# A minibinder for a Paenibacillus SGNH/GDSL hydrolase

Our target is an SGNH/GDSL hydrolase family protein from Paenibacillus.

Target sequence: MLGYAALGDSITYGLNASAADRAYHSRVVSMLAAKGVKAKRTVLARPGWTSADLAEALSVDPGRLRAASTVSVWIGGVDLIHAGVDALQGVGISVEARMHQYSRRLAAILQMIRTIGSFDVICCTQYNPYPNSPLAVQGVSMLNQEIQKQAERVGCRIAPVDQWFAGQEARLIDGYRSGTVEEVYRGITAVHPNEKGHAVIAAGLFPLVYAGMVRLQ

Starting binder: SYKHLLEAIEYFSGYDDPKSKKLVLHMYAKAHPKEYKKKKKEILKKIRENFGEKGYKEVMELFNKAMAND

In silico complex, binder last:
């Protein structure tokens, strides 16, 4: 039996997907089954996890990946939010420096996965929930540059989720309004995909996951 | 695998990042406990060679604390 492990934060945990079986990774496994491929699903994700949190969880229990054949990694959005909030409060180091720190944590995660076993690894870029904010555009661009860099260095495949969501944010993000960071000041945190968003993520991920699993057979 | 551990040690030798260095070592010891025990002297030698004496002490302090909590 093959396995698909999804590593991440609240998005991978499945917030706003209405149910756990409607999250993108559940949809990918259903699509595999429709093609005659049975895959065990493993989820290692919690709301609010940074790259450091995911790396620590993996280092404590690498056995979580034992059944996997393909691993997807979706982490870094919380790291960027923390960097942006600290910058607005005049605390800590620059957002750019924080993204370099994120890059090293992502490198550690990817190296840890390769050390645990032989996996087909997919790194996900991040969509921008605030496409009408130049600061958010810049921040997400820095984050995705680090994801691209580390995926290329290690030889991981990239799921270009930011490209799948570009121009589609209002349809794919739960509670989306103006796509501006000013909404955060009003207590509006529309950052998670809705049902259609999870379906789009699964539709993009499926051919990558399926191709990797066919190669392993 | 041990080869991937050595690659990670070499990669992180260029950074002042004891937490990342500890994470890689901690995970290897947890994922491959028999191989870690067998190769422990060699691994610690590689860590000292790549990270220097100060880096070695920093990493081993964090690593030993993590293993004690496991």
């Amino acid at each position: 039996m093959l396995g698909y492990a999804a590593l991440g934060d609240s998005i991978t945990y499945g917030l706003n997907a209405s149910a756990a079986d409607r999250a993108y990774h559940s949809r990918v496994v259903s699509m595999l089954a429709a093609k005659g491929v049975k895959a065990k699903r493993t989820v290692l994700a919690r709301p609010g996890w940074t790259s450091a949190d995911l790396a620590e969880a993996l280092s404590v229990d690498p056995g979580r990946l034992r059944a996997a054949s393909t691993v997807s990694v979706w982490i870094g959005g919380v790291d960027l939010i923390h960097a942006g909030v600290d910058a607005l409060q005049g605390v800590g180091i620059s957002v750019e420096a924080r993204m370099h720190q994120y890059s090293r944590r992502l490198a550690a995660i990817l190296q840890m996965i390769r050390t645990i076993g032989s996996f087909d690894v997919i790194c996900c870029t991040q969509y921008n929930p605030y496409p009408n904010s130049p600061l958010a555009v810049q921040g997400v661009s820095m984050l995705n540059q680090e994801i691209q860099k580390q995926a290329e260095r290690v030889g991981c495949r990239i799921a270009p989720v930011d490209q799948w969501f570009a121009g589609q944010e209002a349809r794919l993000i739960d509670g989306y309004r103006s796509g501006t960071v000013e909404e955060v000041y009003r207590g509006i945190t529309a950052v998670h995909p809705n049902e259609k968003g999870h379906a789009v993520i699964a539709a993009g991920l499926f051919p990558l996951v399926y191709a990797g699993m066919v190669r392993l057979q | 695998s041990y080869k991937h551990l050595l690659e990670a040690i070499e990669y992180f030798s260029g950074y002042d990042d004891p937490k990342s260095k500890k994470l890689v070592l901690h995970m290897y010891a947890k994922a491959h406990p028999k191989e870690y025990k067998k190769k422990k002297k060699e691994i610690l030698k590689k860590i000292r060679e790549n990270f220097g004496e100060k880096g070695y002490k920093e990493v081993m302090e964090l690593f030993n604390k993590a293993m004690a909590n496991d």

Every structure and binding effect here is computed, not measured, and may be mistaken.

## The second helix and its neighbours

We begin with the binder replacements S20D and M27A, and the result is predicted to bind much more tightly. S20 hydrogen-bonds to the target's R105; D20 makes a salt bridge there and also touches A108. Shrinking M27 gives up target P62 and T115 but keeps S59, M112 and I116, while binder L23 and V24 now reach M112. Perhaps the helix settles closer, though we cannot divide the credit. Both replacements enter the template, the best design so far, against which each new round is compared.

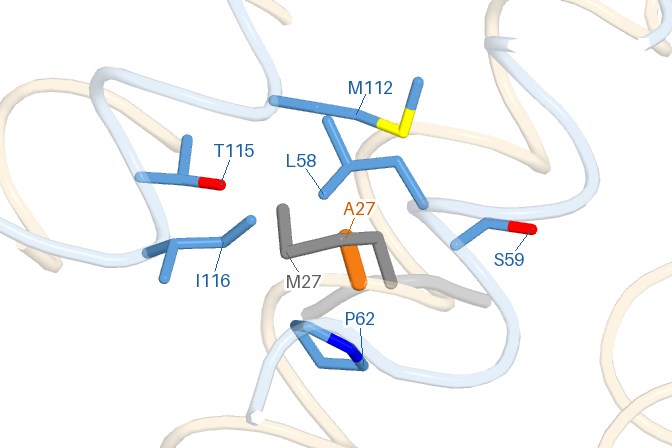
M27A near target S59, M112 and I116, with the old side chain gray, the new one orange and target residues blue. Here and below, any dashes link polar atoms that lie close in one sampled model; only those that persist from model to model count as bonds in the text.

Round two, Y11L with A31N, gives a far poorer predicted binder, with no reliable placement on the target. In the template, first-helix Y11 lies against target A107 and R153 and hydrogen-bonds to Q150, which leucine's side chain cannot do. A31 meets the nonpolar P62 and I116, probably poor company for asparagine.

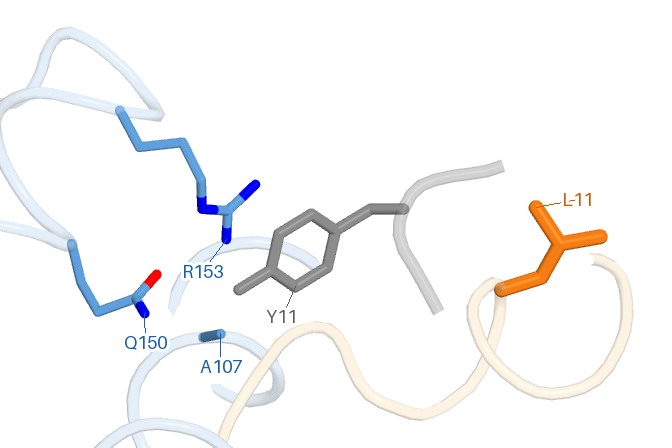
Y11L overlaid on the earlier pose, beside target A107, Q150 and R153.

Next come A31Y and H32Y, predicted to weaken binding severely. Again the pose is uncertain. Tyrosine may be too bulky where A31 meets target P62 and I116, and replacing H32, in the following loop, risks its hydrogen bonds to the target backbone at T115 and I116.

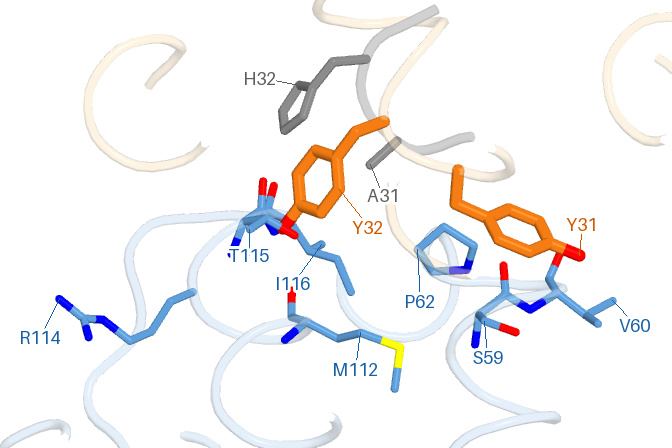
A31Y and H32Y overlaid on the earlier pose, near target P62, T115 and I116.

With Y15L and D20N, predicted binding is essentially unchanged. Leucine still rests against target R104, and asparagine trades the salt bridge to R105 for a hydrogen bond. So a charge at binder position 20 seems optional, at least in this pairing. We keep the template.

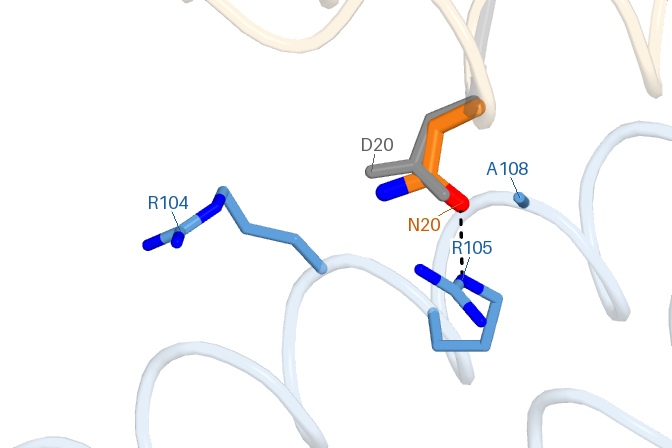
D20N beside target R104, R105 and A108.

Round five tries L5I and A27I, and the variant is predicted to bind far more weakly. L5, on the first helix, only grazes target T115, whereas A27 nestles against S59, M112 and I116. Branched isoleucine may crowd that spot, but with no trustworthy pose this remains a guess.

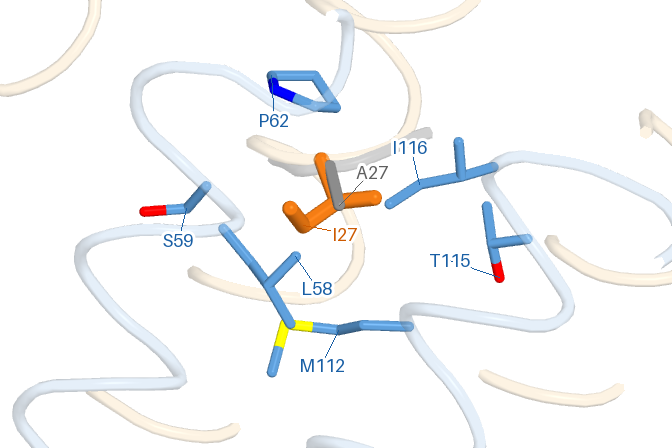
A27I among target S59, P62, M112 and I116.

## Along the first helix

Y11W and H26S together make a much poorer predicted binder. Tryptophan keeps the contacts with target A107 and R153 but lacks the hydrogen bond to Q150. On the second helix, H26 hydrogen-bonds to target S59 and covers S59 and V60; serine hardly reaches S59. Either loss could matter.

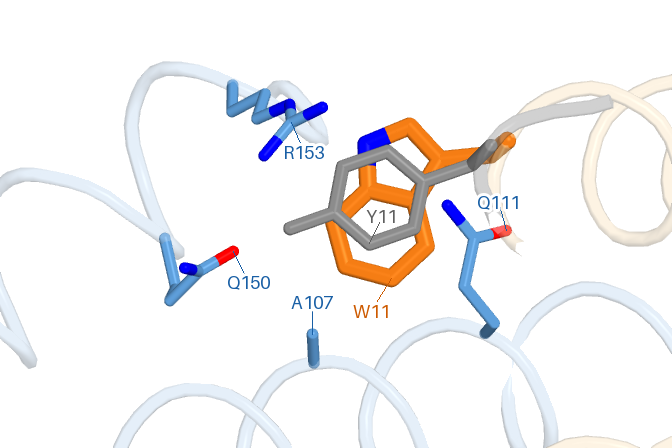
Y11W beside target A107, Q150 and R153.

In round seven, H4Q and A8N are predicted to weaken binding sharply. H4 hydrogen-bonds to both the backbone and side chain of target R114, and leans on R114 and T115. Glutamine merely rests against R114. N8 touches Q111 just as alanine does, so the visible damage is mostly at position 4, although the pair cannot prove that.

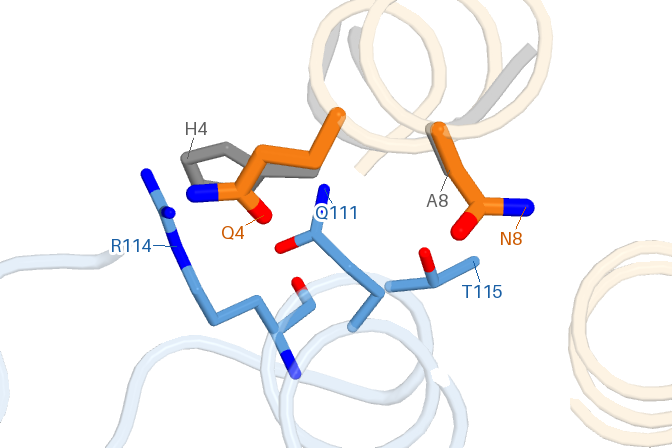
H4Q and A8N facing target Q111, R114 and T115.

Now take A8D with F12L: this design is predicted to bind more weakly. D8 adds a salt bridge to target R114 and a hydrogen bond to T115, while binder H4 loses contacts with those same residues. F12 covers target A107 and A108, but leucine leaves them and only brushes Q111. The new polar bonds apparently fail to repay these losses.

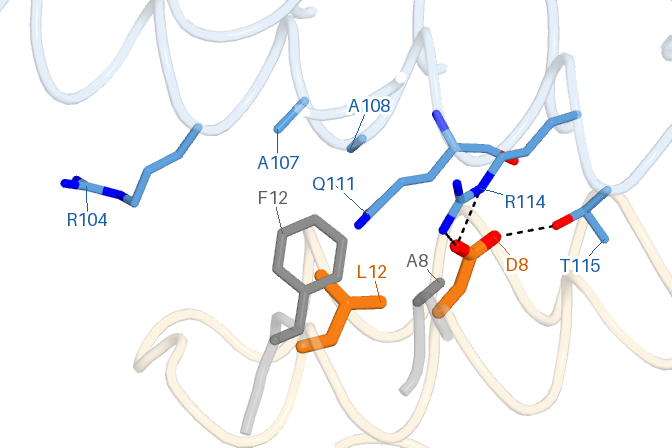
A8D and F12L near target A107, A108, Q111, R114 and T115.

## Around target T115 and I116

Round nine pairs H4N with A27S, for a far poorer predicted binder that has no dependable pose. Asparagine may be too short to reproduce H4's hold on target R114 and T115. Serine is small, but it brings a hydroxyl to the greasy M112 and I116, so size may not be all that matters at position 27.

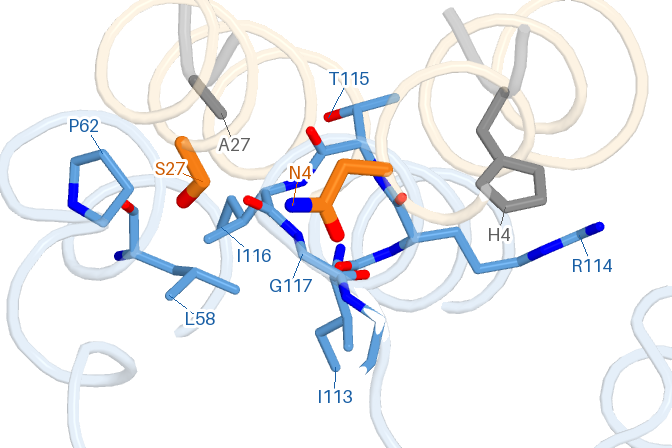
H4N and A27S overlaid on the earlier pose, near target R114, T115 and I116.

For S1N and A31L, the prediction is much weaker binding. At the binder's tip, N1 keeps a backbone hydrogen bond to target T115 but loses the one to R114. L31 still meets P62 and I116, yet binder A8 parts from Q111 and D20 from A108. The larger side chain may shift the whole binder.

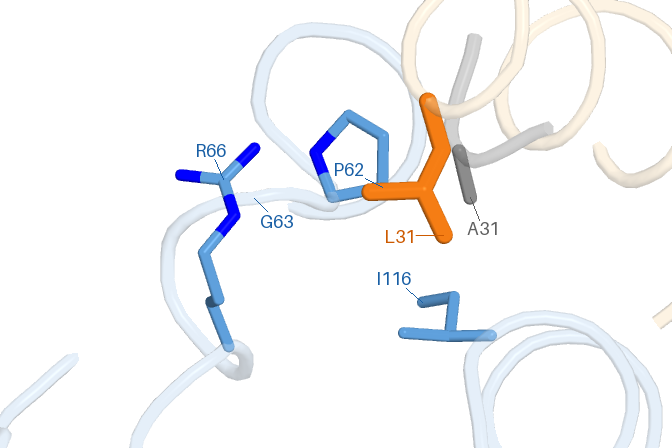
A31L beside target P62 and I116.

## The binder's tip and outer surface

Round eleven brings Y2F and G14K, which are predicted to strengthen binding. Neither first-helix position touches the target consistently, before or after, so contacts do not explain this. Lysine favors a helix more than glycine does and may steady the fold. We carry both forward.

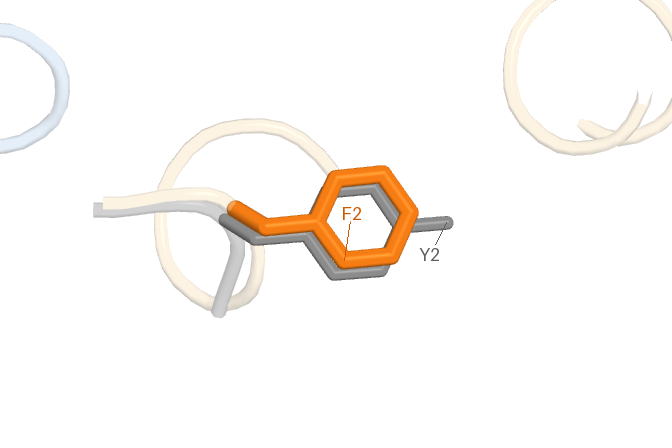
Y2F, with no target residue near enough to draw.

S1A with K34E leaves predicted binding about where it was. A1 rests against target T115 in place of S1's backbone hydrogen bonds to R114 and T115. Position 34, on the third helix, has no lasting target contact with either charge. The template stays.

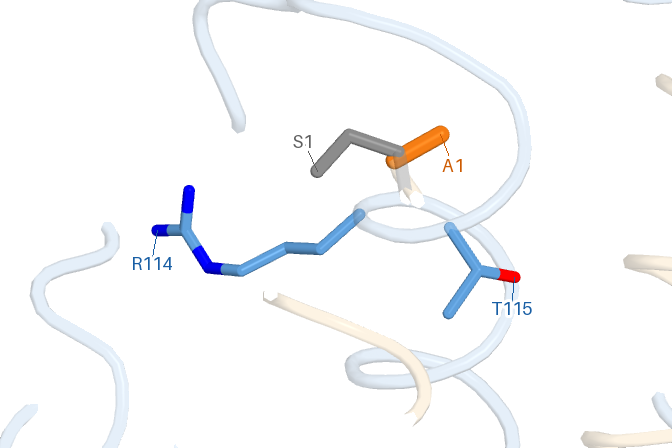
S1A beside target R114 and T115.

The variant with Y15L and Y28S is predicted to bind much more weakly. L15 now scarcely reaches target R104, and S28, on the second helix, nearly loses the contact tyrosine makes with T115. Binder H26 also drops a hydrogen bond to S59. Since Y15L was tolerated in round four, suspicion falls on Y28S, though the backgrounds differ.

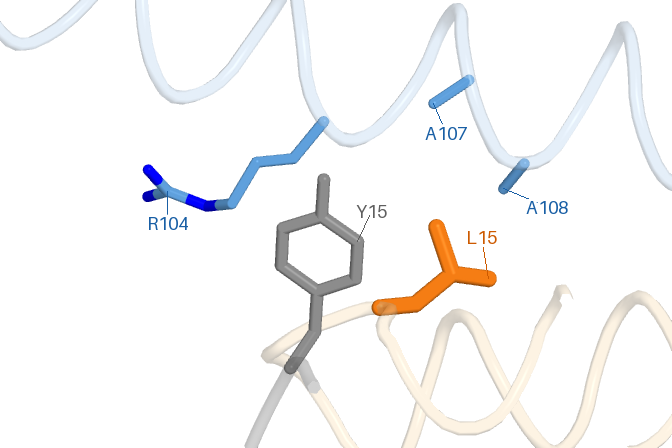
Y15L near target R104, A107 and A108, with the old binder overlaid on the new pose.

Round fourteen combines S1A with K21A and yields a better predicted binder. A1 again swaps backbone hydrogen bonds for contact with target T115, and second-helix position 21 stays clear of the target. Elsewhere, binder F12 and D17 engage R104 and Y11 bonds to Q150, while H4 loses its hydrogen bonds to R114. Given round twelve, K21A may be the helpful change, perhaps by removing positive charge near an arginine-rich surface. Both join the template.

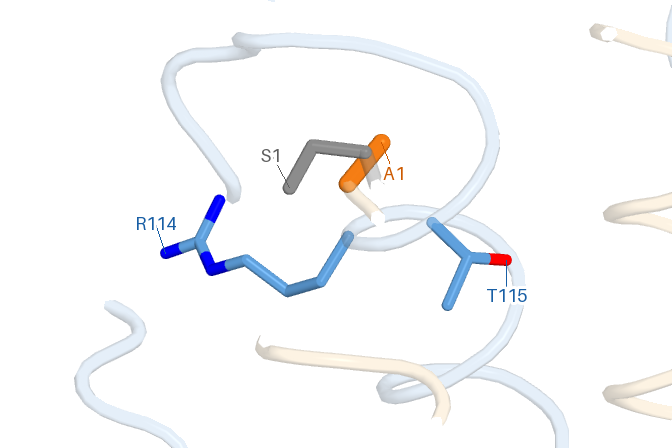
S1A next to target R114 and T115.

## Across the two binding helices

A8E and H26Q are predicted to weaken binding greatly. E8 gains a hydrogen bond to target Q111 and a salt bridge to R153. Q26, however, only touches S59, giving up histidine's hydrogen bonds there and its contact with V60. As in round eight, an acid at position 8 makes new bonds in a design that fares worse.

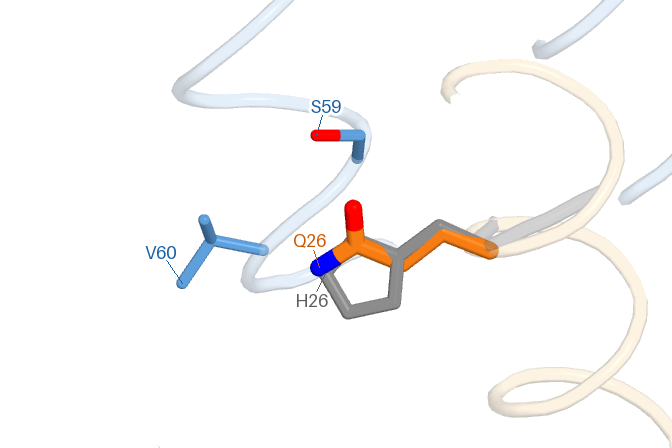
H26Q beside target S59 and V60.

Putting in D20Y and A27Y gives a much poorer predicted binder. Y20 still lies against target R105 and A108 but cannot form the salt bridge. Y27 adds contacts with L58, S59 and P62, while binder D17 and K22 lose their salt bridges to R105 and E56. The ring may be wedging the helix out of place.

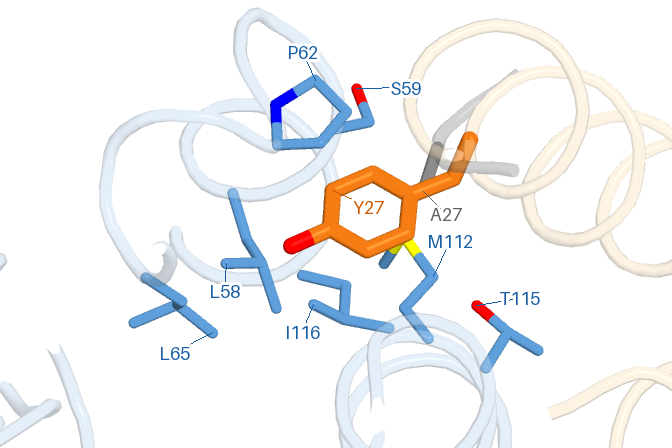
A27Y among target L58, S59, P62, M112 and I116.

With Y11Q and F12V, the design is predicted to bind more weakly. Y11's contacts with target A107, Q150 and R153 give way to a faint touch on Q111. F12 spans R104, A107 and A108, whereas valine just skims A108. The smaller side chains probably leave this patch uncovered.

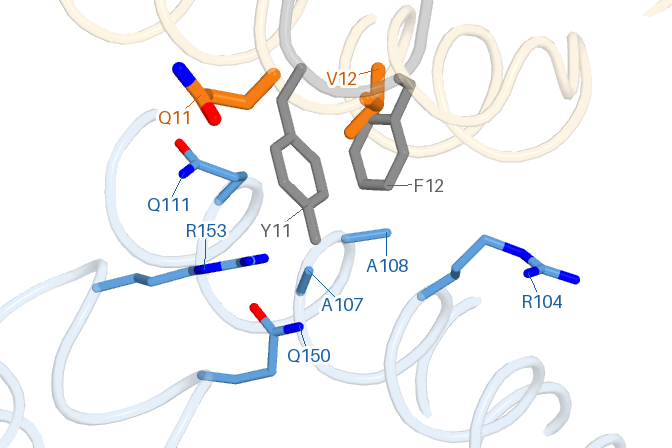
Y11Q and F12V near target R104, A107, A108, Q150 and R153.

## What this target wants

The best design comes from round fourteen. It carries S1A, Y2F, G14K, S20D, K21A and M27A, and is predicted to bind far more tightly than the start.

Final binder: AFKHLLEAIEYFSKYDDPKDAKLVLHAYAKAHPKEYKKKKKEILKKIRENFGEKGYKEVMELFNKAMAND

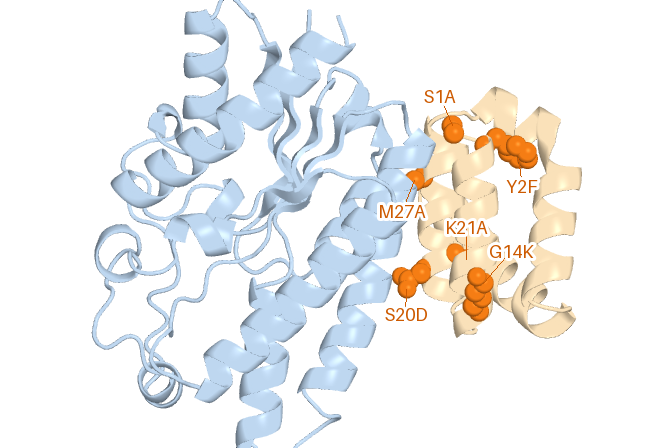
The final complex, target pale blue and binder pale orange, with side chains changed from the start as orange spheres.

Replacements always came in pairs, so lessons about single positions are inferences. On the binder's first helix, the predictions favor H4 against target R114 and T115, a small A8 beside Q111, and aromatic Y11 and F12 over A107 and A108, with the tyrosine bonding to Q150. Binder D17 pairs with target R104 and R105, and position 20 suits aspartate or asparagine facing R105.

On the second helix, they favor H26 bonding to target S59, alanine at 27 and 31 against the nonpolar patch of P62, M112 and I116, and Y28 against T115. Binder L23 and V24 help cover M112, K22 pairs with E56, and H32 reaches the target backbone just beyond the helix.

Changes away from the interface may help too. But the predictions argue against bulky or polar residues at 27 and 31, against shrinking the aromatics at 11, 12 and 28, and against trading away the histidines at 4 and 26, even when a new salt bridge appears elsewhere.